# Mutational analysis of a minibinder against ATP synthase subunit delta

The starting design was a 74-residue minibinder that laid its first and third helices against a largely helical surface of its target, ATP synthase subunit delta from Gammaproteobacteria. Binding was never measured, and every structure and outcome described here was computed.

Target sequence: MSEFTTAARPYAKAAFEVAQAESKQAEWSDALQFIDAVVCNDEFAAVIDNPAMGAEAKGDILLSICADKISDTQKNFIKVMAENSRLMLMPEIVVLFEALRAAAENTVEAIATAAYALSDAQVQSMTDALKKKLGCEVTLSTEVDSSLIGGVIIRAGDLVIDGSTKAKIESLTQAVGH

Starting design: HNNSSALRAARREKAFVKAIQFRFKRGKDFKDDDEIRKFLKKQYGEDLSDEDIEEALKLFHRLKKVKEEILAKQ

Folding the sequences together gives this model.
């Protein structure tokens, strides 16, 4: 992992969190790619390669090129990056942002295990809740495990949500057994 | 080690940034180089020599070319 990648990760995460909150991941991707194209342009680099030029001025110059192609929140992102002298991280930020997009757009397969068969309405309700919790599309399949007293156990990759009555009794037994 | 060279660079940066900020504030491009010159002379003539203004114009045109090149590739 390069030093640039490590330094870029907080900015890529912050940009993705804003993009996700706005539901504008594709628009943010387009904006970041445009900004990256400007930053990586040799003539732009030559213009801002000036020891007398302050960080804010470099950001203002970049904004002057990008402003009609980007949103107000994206303009603020450029300002923060410029103020912290991080404009050169744009190539790594784009790579990391696209990786975050790809991970979020993947469908997550989940399994719900209950003591009895779940109705179609119950399955849909849990699927919708998992979509909101995980921030992605979810495919939910169900299993019956008659050893459960009640409740549901949900497994999605490494995530386990154990809402079964059996697990609640076991948790109390472990706490008392100390 | 020439402070005069650093001061001229700072003046060119100031002029360039001010022209950029003015264009951005009014929401449309300058008509031509003469409009930019008039703006810089009117607003900052005490701070900027004619040479500083011409160097700021060169920087402005270099950035306009950058934008045009990138848009042409989309």
């Amino acid at each position: 992992m390069s030093e640039f990648t490590t330094a870029a990760r907080p900015y890529a995460k912050a940009a993705f969190e804003v993009a996700q909150a706005e539901s504008k991941q594709a628009e943010w991707s387009d904006a970041l790619q445009f900004i990256d194209a400007v930053v990586c342009n040799d003539e732009f680099a030559a213009v801002i390669d000036n020891p007398a030029m302050g960080a804010e001025a470099k950001g203002d110059i970049l904004l002057s090129i990008c402003a009609d192609k980007i949103s107000d929140t994206q303009k603020n992102f450029i300002k923060v990056m410029a103020e912290n002298s991080r404009l050169m991280l744009m190539p790594e930020i784009v790579v990391l942002f696209e990786a975050l997009r790809a991970a979020a757009e993947n469908t997550v397969e989940a399994i719900a295990t209950a003591a009895y068969a779940l109705s179609d309405a119950q399955v849909q309700s849990m699927t919708d809740a998992l979509k909101k919790k995980l921030g992605c599309e979810v495919t939910l399949s169900t299993e019956v495990d008659s050893s459960l007293i009640g409740g549901v156990i949900i497994r999605a990759g490494d995530l386990v949500i154990d809402g079964s009555t059996k697990a609640k009794i076991e948790s109390l037994t472990q706490a008392v057994g100390h | 080690h020439n402070n005069s060279s650093a001061l001229r660079a700072a003046r060119r940066e100031k002029a360039f940034v001010k022209a950029i900020q003015f264009r951005f504030k009014r929401g449309k491009d300058f008509k031509d180089d003469d409009e930019i010159r008039k703006f810089l002379k009117k607003q900052y003539g005490e701070d900027l020599s004619d040479e500083d203004i011409e160097e700021a114009l060169k920087l402005f045109h270099r950035l306009k070319k950058v934008k045009e090149e990138i848009l042409a590739k989309q």

Along the binder's first helix, Glu13, Phe16, Val17, Ile20 and Phe24 rested against target Met53, Ile61, Ala57, Ser64 and Ala67, respectively. Binder Gln21 hydrogen-bonded to target Asp60, and binder Arg23 to the backbone of target Ser64.

On the third helix, binder Leu63, Val66, Ile70 and Leu71 covered a mostly nonpolar target surface that included Phe34, Ala37, Val38, Phe44, Val47, Ile61 and Ile65. Salt bridges joined binder Arg62 to target Glu43 and binder Lys67 to target Asp68. Each variant was made from the working design, meaning the best design up to that point, and all mutations were in the binder.

## 1. Positions 10, 21 and 71

Methionine in place of Ala10, methionine in place of Gln21 and proline in place of Leu71 were together predicted to be deleterious. The variant could not be placed on the target with confidence. Previously, Gln21 had hydrogen-bonded to target Asp60 and Leu71 had touched target Phe34, while Ala10 had no stable contact. Methionine is a poor hydrogen-bonding partner and proline disrupts helices, but the individual effects could not be separated.

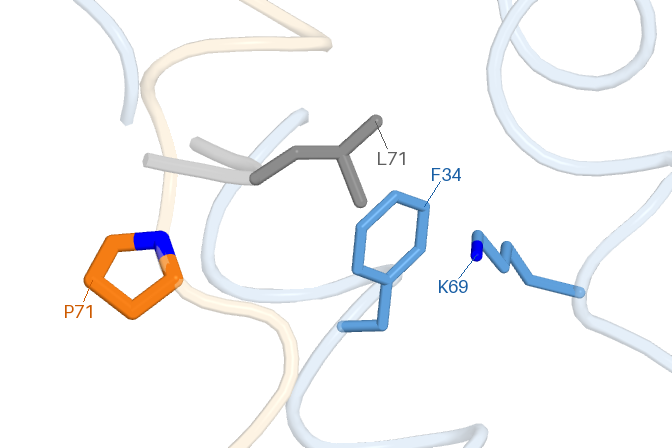
Proline in place of Leu71 near target Phe34 and Lys69, with the variant overlaid on the earlier pose and the old side chain in gray, the new one in orange and target residues in blue. Dashes in these pictures mark polar contacts in a single prediction; only those that persist from model to model count as bonds in the text.

## 2. Positions 9, 70 and 71

A variant with leucine in place of Ala9, aspartate in place of Ile70 and tryptophan in place of Leu71 was computed to be strongly unfavorable. No reliable pose emerged. Ala9 had lacked a steady partner, whereas Ile70 had covered target Phe34, Ala37 and Val38, and Leu71 had also met that phenylalanine. Burying a carboxylate against nonpolar groups is costly, making aspartate a plausible cause, although the other mutations may have contributed.

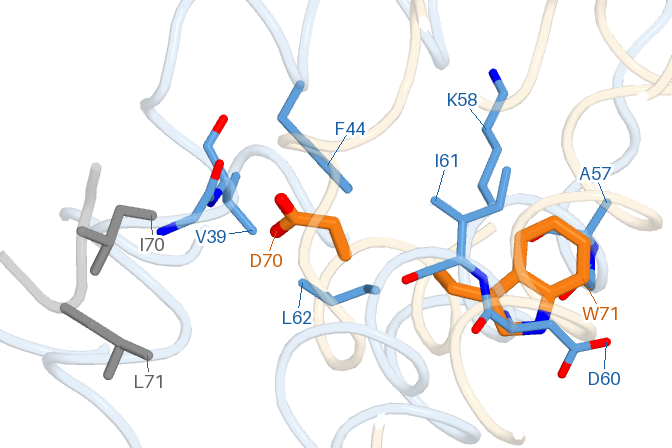
Tryptophan in place of Leu71 and aspartate in place of Ile70, overlaid on the earlier pose, with target residues including Val38, Phe44 and Ile61.

## 3. Position 63

Tyrosine in place of Leu63 was predicted to be damaging, and the binder's placement became uncertain. The leucine had nestled against target Val47, Ile61 and Ile65. That aliphatic cluster may have had neither room for a rigid ring nor a partner for its hydroxyl group.

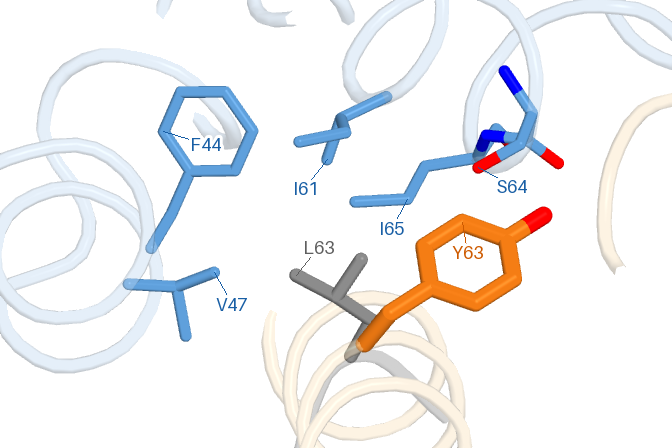
Tyrosine in place of Leu63, overlaid on the earlier pose, near target Val47, Ile61 and Ile65.

## 4. Position 67

Glycine in place of Lys67 was computed to be unfavorable and yielded no dependable model of the complex. The lysine had leaned on target Ile65 while pairing its charge with target Asp68. Glycine has no side chain for either role, and its flexibility may also have loosened the third helix.

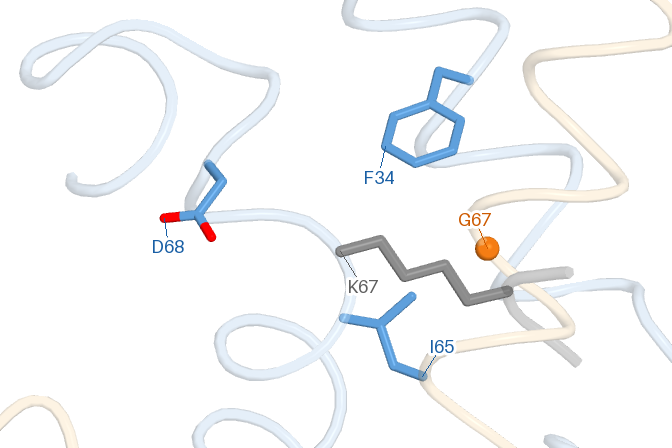
Glycine in place of Lys67, with target Phe34, Ile65 and Asp68.

## 5. Positions 9, 24 and 69

Serine in place of Ala9, isoleucine in place of Phe24 and lysine in place of Glu69 were jointly predicted to be deleterious. Phe24 had lain against target Ala67, Glu69 had grazed target Asn41, and Ala9 had made no lasting contact. Losing the aromatic ring might have mattered, but without a trustworthy pose or separate variants, no cause could be assigned. The starting sequence remained the working design.

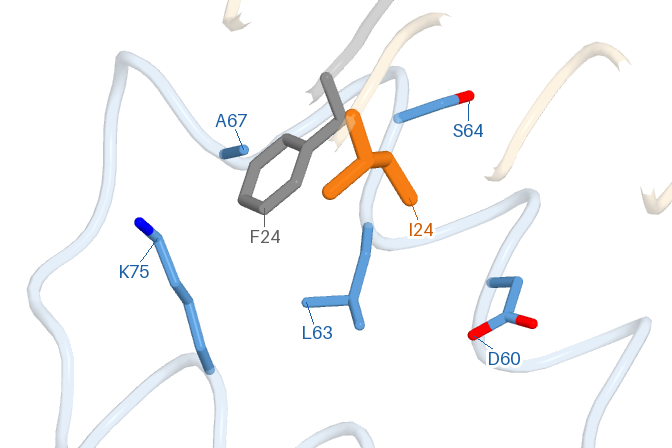
Isoleucine in place of Phe24, with target residues including Asp60, Ser64 and Ala67.

## 6. Position 21

Asparagine in place of Gln21 was predicted to be beneficial and was carried forward. The shorter amide gave up the hydrogen bond to target Asp60 and only brushed target Ser64. Elsewhere, binder Phe24 moved from target Ala67 to target Ile65, and binder Lys67 gained a hydrogen bond to the backbone of that isoleucine. Binder Ile20 lost its contact with target Ser64, as did binder Arg62 with target Val47. The benefit may therefore have come from a reseating of the helices more than from the asparagine's own contact.

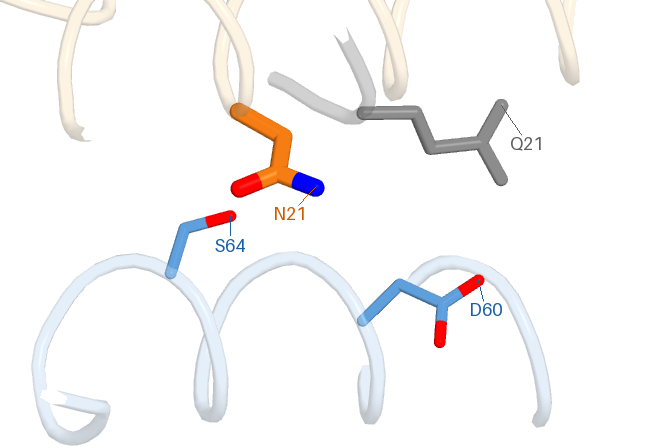
Asparagine in place of Gln21, with target Asp60 and Ser64.

## 7. Position 69

Leucine in place of Glu69 was computed to be unfavorable relative to the new working design. The glutamate had made glancing contact with target Asn41, and the leucine found no consistent partner. So small a contact change explained little, although a polar residue may be better suited to this edge of the interface.

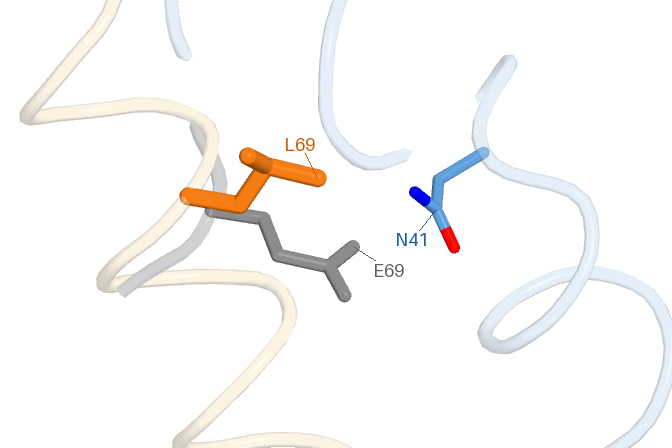
Leucine in place of Glu69, with target Asn41.

## 8. Position 67

A charge reversal, glutamate in place of Lys67, was predicted to be damaging. Glutamate still rested on target Ile65, but the hydrogen bond to that residue's backbone and the salt bridge to target Asp68 were both lost. Taken with the glycine variant, this suggested that packing alone was insufficient and that the lysine's positively charged tip mattered.

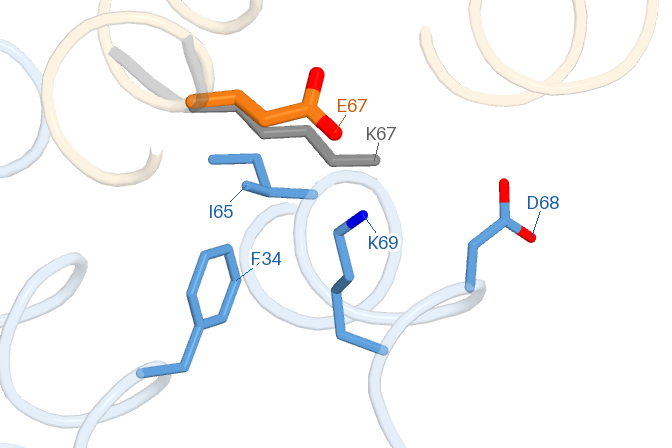
Glutamate in place of Lys67, with target Phe34, Ile65, Asp68 and Lys69.

## 9. Position 70

Tryptophan in place of Ile70 was predicted to be highly deleterious, leaving the binding mode unresolved. Isoleucine had fitted against target Phe34, Ala37 and Val38. Because tryptophan is also hydrophobic, the likely difficulty was the size and shape of its indole ring on this patch.

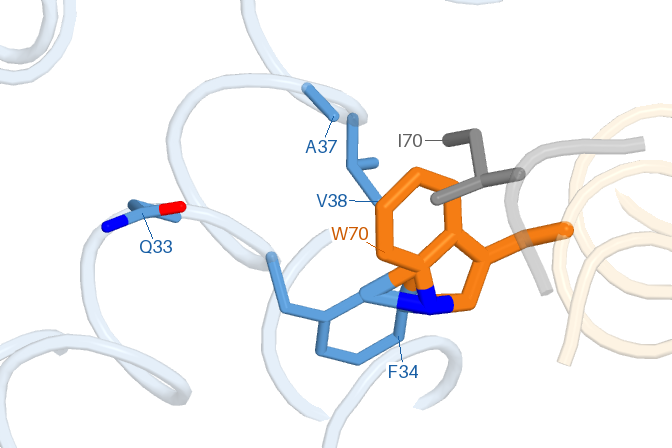
Tryptophan in place of Ile70, with target Gln33, Phe34, Ala37 and Val38.

## 10. Position 62

With tyrosine in place of Arg62, the outcome was computed to be strongly unfavorable, and no well-defined pose was obtained. The arginine had formed a salt bridge with target Glu43. A neutral aromatic side chain cannot reproduce that pairing, which may have helped hold the third helix in register.

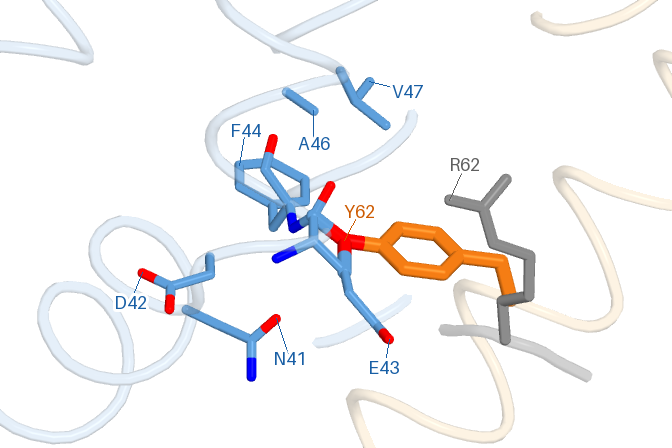
Tyrosine in place of Arg62, with target residues including Glu43, Phe44 and Val47.

## 11. Position 71

Glutamate in place of Leu71 was predicted to be highly advantageous, and it joined Asn21 in the working design. The leucine, near the end of the third helix, had been lying against target Phe34 and Lys69. Glutamate lost the phenylalanine contact but stayed against the lysine and formed a salt bridge with it. This charge pairing apparently outweighed any repulsion from target Asp68, which also lay close to the new carboxylate.

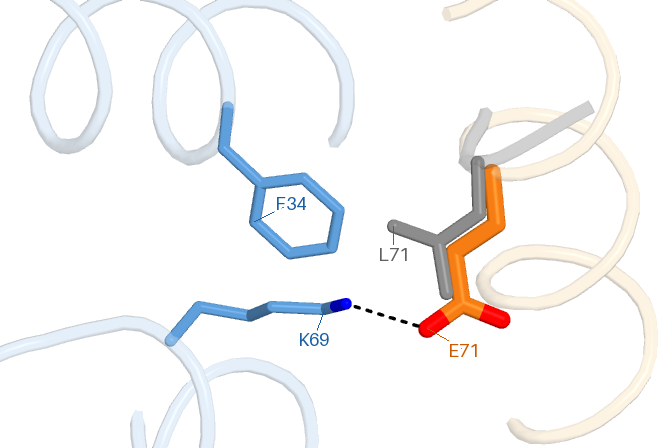
Glutamate in place of Leu71, with target Phe34 and Lys69.

## 12. Position 32

Glycine in place of Asp32, in a binder loop, was computed to be unfavorable. Neither residue made a persistent contact with the target, so the interface offered no explanation. Greater loop flexibility was one possible cause.

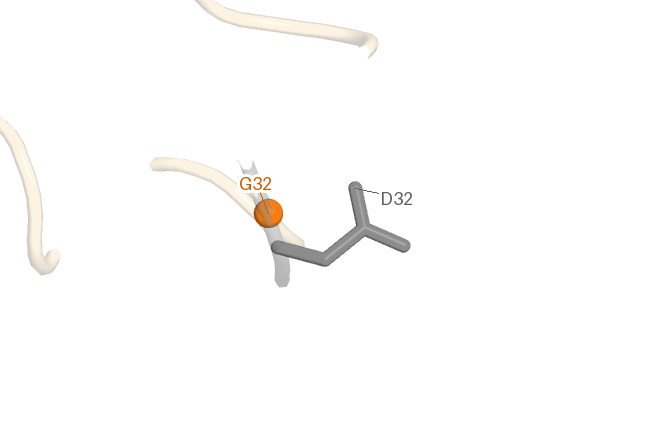
Glycine in place of Asp32, with no target residue near enough to be drawn.

## 13. Position 13

Aspartate in place of Glu13 was predicted to be severely damaging. In the working design, this first-helix glutamate hydrogen-bonded to the backbone of target Gly54 and lay against target Ala57. Aspartate made neither contact and merely skimmed target Asn50 and Met53. Since the charge was unchanged, the result pointed to reach, with the extra methylene of glutamate probably needed to engage the target loop.

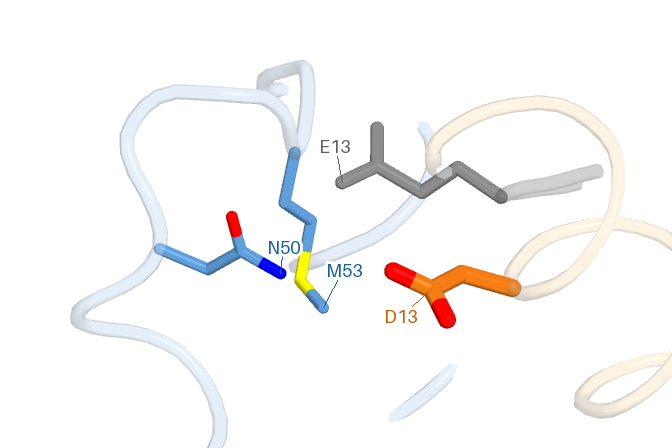
Aspartate in place of Glu13, with the old binder overlaid on the new pose, near target Asn50 and Met53.

## 14. Position 63

Valine in place of Leu63 was computed to be very unfavorable. Leucine had contacted target Val47 and Ile65, whereas valine contacted target Ile61 and Ile65. Binder Ile20, Arg62 and Val66 gained packing against target Ser64, Val47 and Phe44, respectively. However, binder Phe24 left target Ile65, and binder Asn21 lost a hydrogen bond that it had by then formed with target Ser64. The smaller side chain appeared to change how both helices sat, and the added contacts did not compensate.

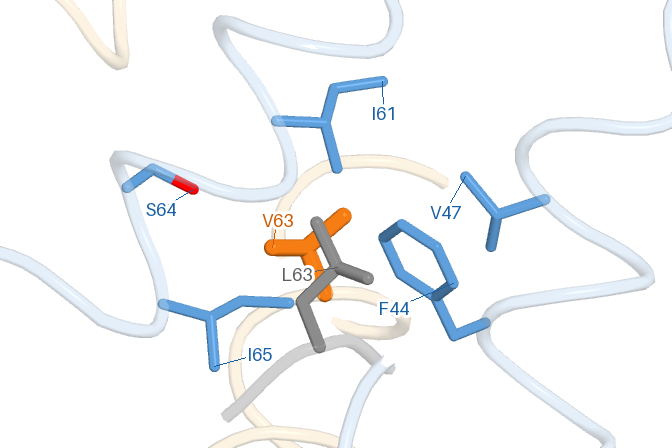
Valine in place of Leu63, with target Phe44, Val47, Ile61, Ser64 and Ile65.

## 15. Position 63

Isoleucine in place of Leu63 was predicted to be strongly deleterious. It kept the leucine's contacts with target Val47 and Ile65 and added target Ile61. Binder Arg62 and Val66 gained packing against target Val47 and Phe44, respectively, and binder Glu69 hydrogen-bonded to target Asn41, so the contacts did not readily explain the result. As with valine, though, binder Phe24 parted from target Ile65. Both replacements branch at the beta carbon and favor helices less than leucine does. Together with tyrosine, they suggested a position sensitive to exact shape.

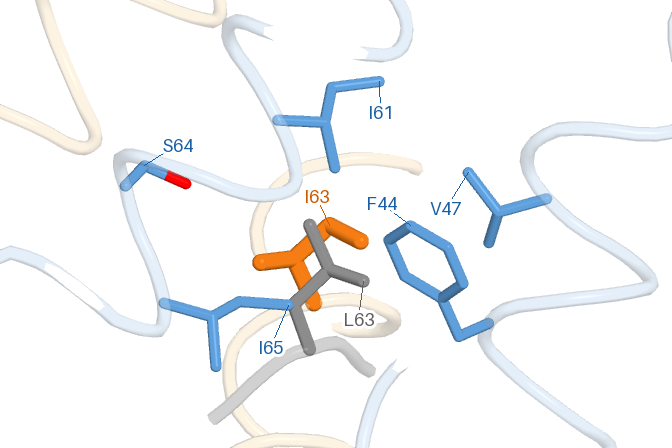
Isoleucine in place of Leu63, with target Phe44, Val47, Ile61, Ser64 and Ile65.

## 16. Position 62

The variant with glutamate in place of Arg62 was computed to be highly unfavorable. The salt bridge to target Glu43 disappeared, and the new side chain, presumably repelled by that acid, made no regular contact with the target. A neutral and an acidic replacement had now both fared poorly, consistent with a need for positive charge here.

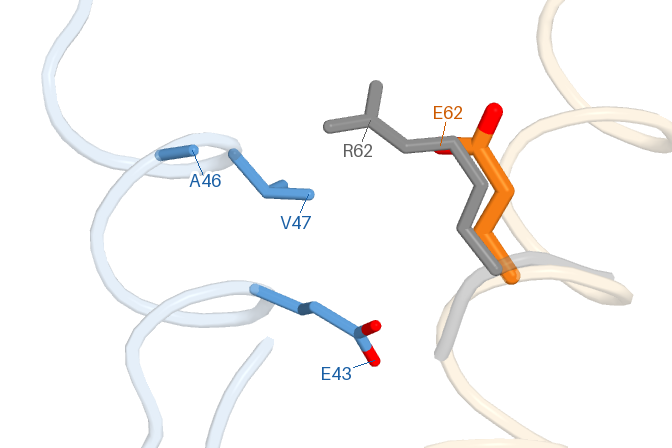
Glutamate in place of Arg62, with target Glu43, Ala46 and Val47.

## 17. Position 74

Asparagine in place of Gln74, the binder's C-terminal residue, was predicted to be very damaging. Glutamine had no fixed partner, while asparagine lightly touched target Phe34. Binder Glu13 also gained contact with target Met53, and binder Glu71 with target Phe34. These changes did not account for so large an effect.

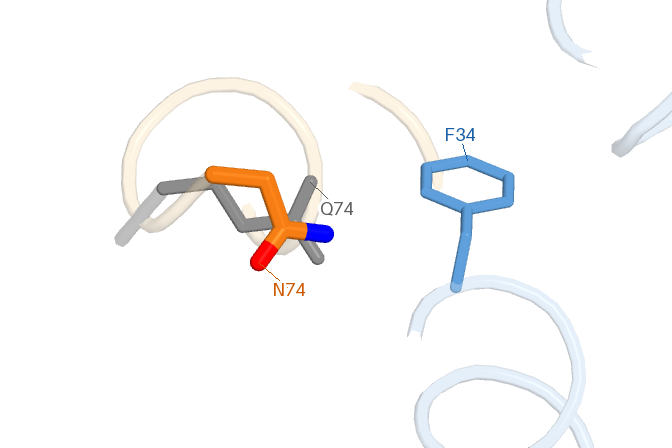
Asparagine in place of Gln74, with target Phe34.

## 18. Positions 23, 30 and 70

Methionine in place of Arg23, tyrosine in place of Phe30 and valine in place of Ile70 were together computed to be favorable, and all were retained. Position 23 in the first helix and position 30 in a loop had no stable target contact in either the working design or the variant. Valine covered target Phe34, Ala37 and Val38, as isoleucine had.

Binder Glu69 gained a hydrogen bond to target Asn41 and binder Glu71 settled against target Phe34, while binder Val17 and Leu63 lost contact with target Ile61 and Val47, respectively. The smaller valine may have let the end of the helix approach more closely, but no variant isolated its contribution.

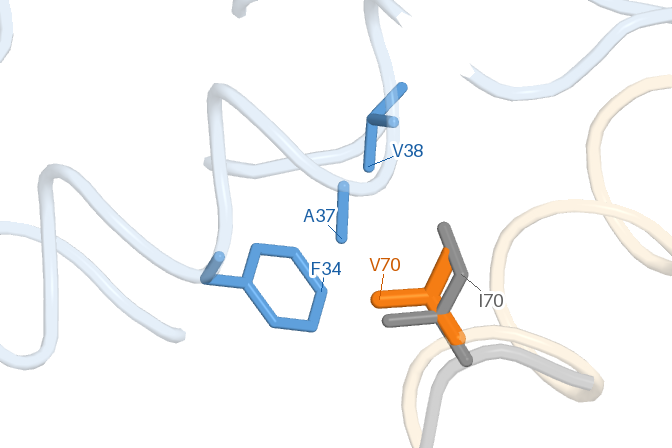
Valine in place of Ile70, with target Phe34, Ala37 and Val38.

## The final design

Variant 18 was the best design overall. Relative to the start it carried Asn21, Met23, Tyr30, Val70 and Glu71, a combination predicted to be highly beneficial, and its interface was modelled with confidence.

Final sequence: HNNSSALRAARREKAFVKAINFMFKRGKDYKDDDEIRKFLKKQYGEDLSDEDIEEALKLFHRLKKVKEEVEAKQ

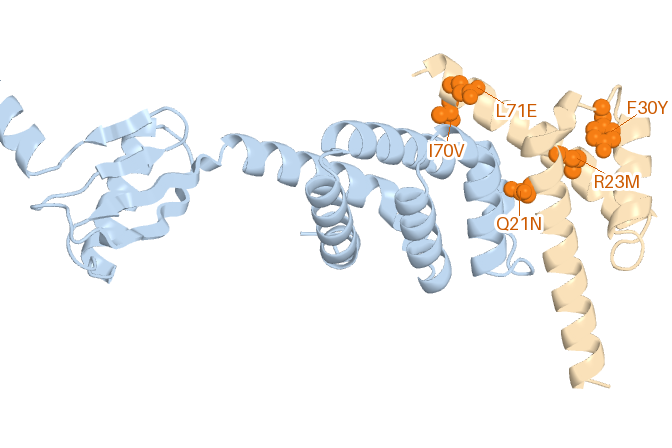
The whole final complex, with the target in pale blue, the binder in pale orange and the side chains that differ from the start as orange spheres.

## What the target wants from a binder

The predictions favored a third helix with medium or small aliphatic side chains on the target's nonpolar surface. Leucine at binder position 63, against target Ile65, was preferred to tyrosine, valine and isoleucine. Isoleucine or valine suited position 70, over target Phe34, Ala37 and Val38, whereas tryptophan and a combination containing aspartate did not. Binder Leu59 on target Val47, and binder Val66 on target Asn41 and Glu43, completed this face but were never varied.

Around that core, the predictions favored complementary charges: binder Arg62 for target Glu43, binder Lys67 for target Asp68, and binder Glu71 for target Lys69. Glutamate was also preferred to leucine at binder position 69, beside target Asn41. On the first helix, the preferred arrangement had binder Glu13 reaching the backbone of target Gly54 and binder Asn21 bonding to target Ser64, supported by binder Val17 on target Ala57 and Asp60 and binder Phe24 on target Ser64 and Ile65.

The predictions argued against placing large aromatic rings at binder positions 63 and 70, removing the positive charges at 62 and 67, and shortening the acid at 13. They also showed that a chemically conservative mutation could be very costly, even when it added contacts or lay outside the modelled interface.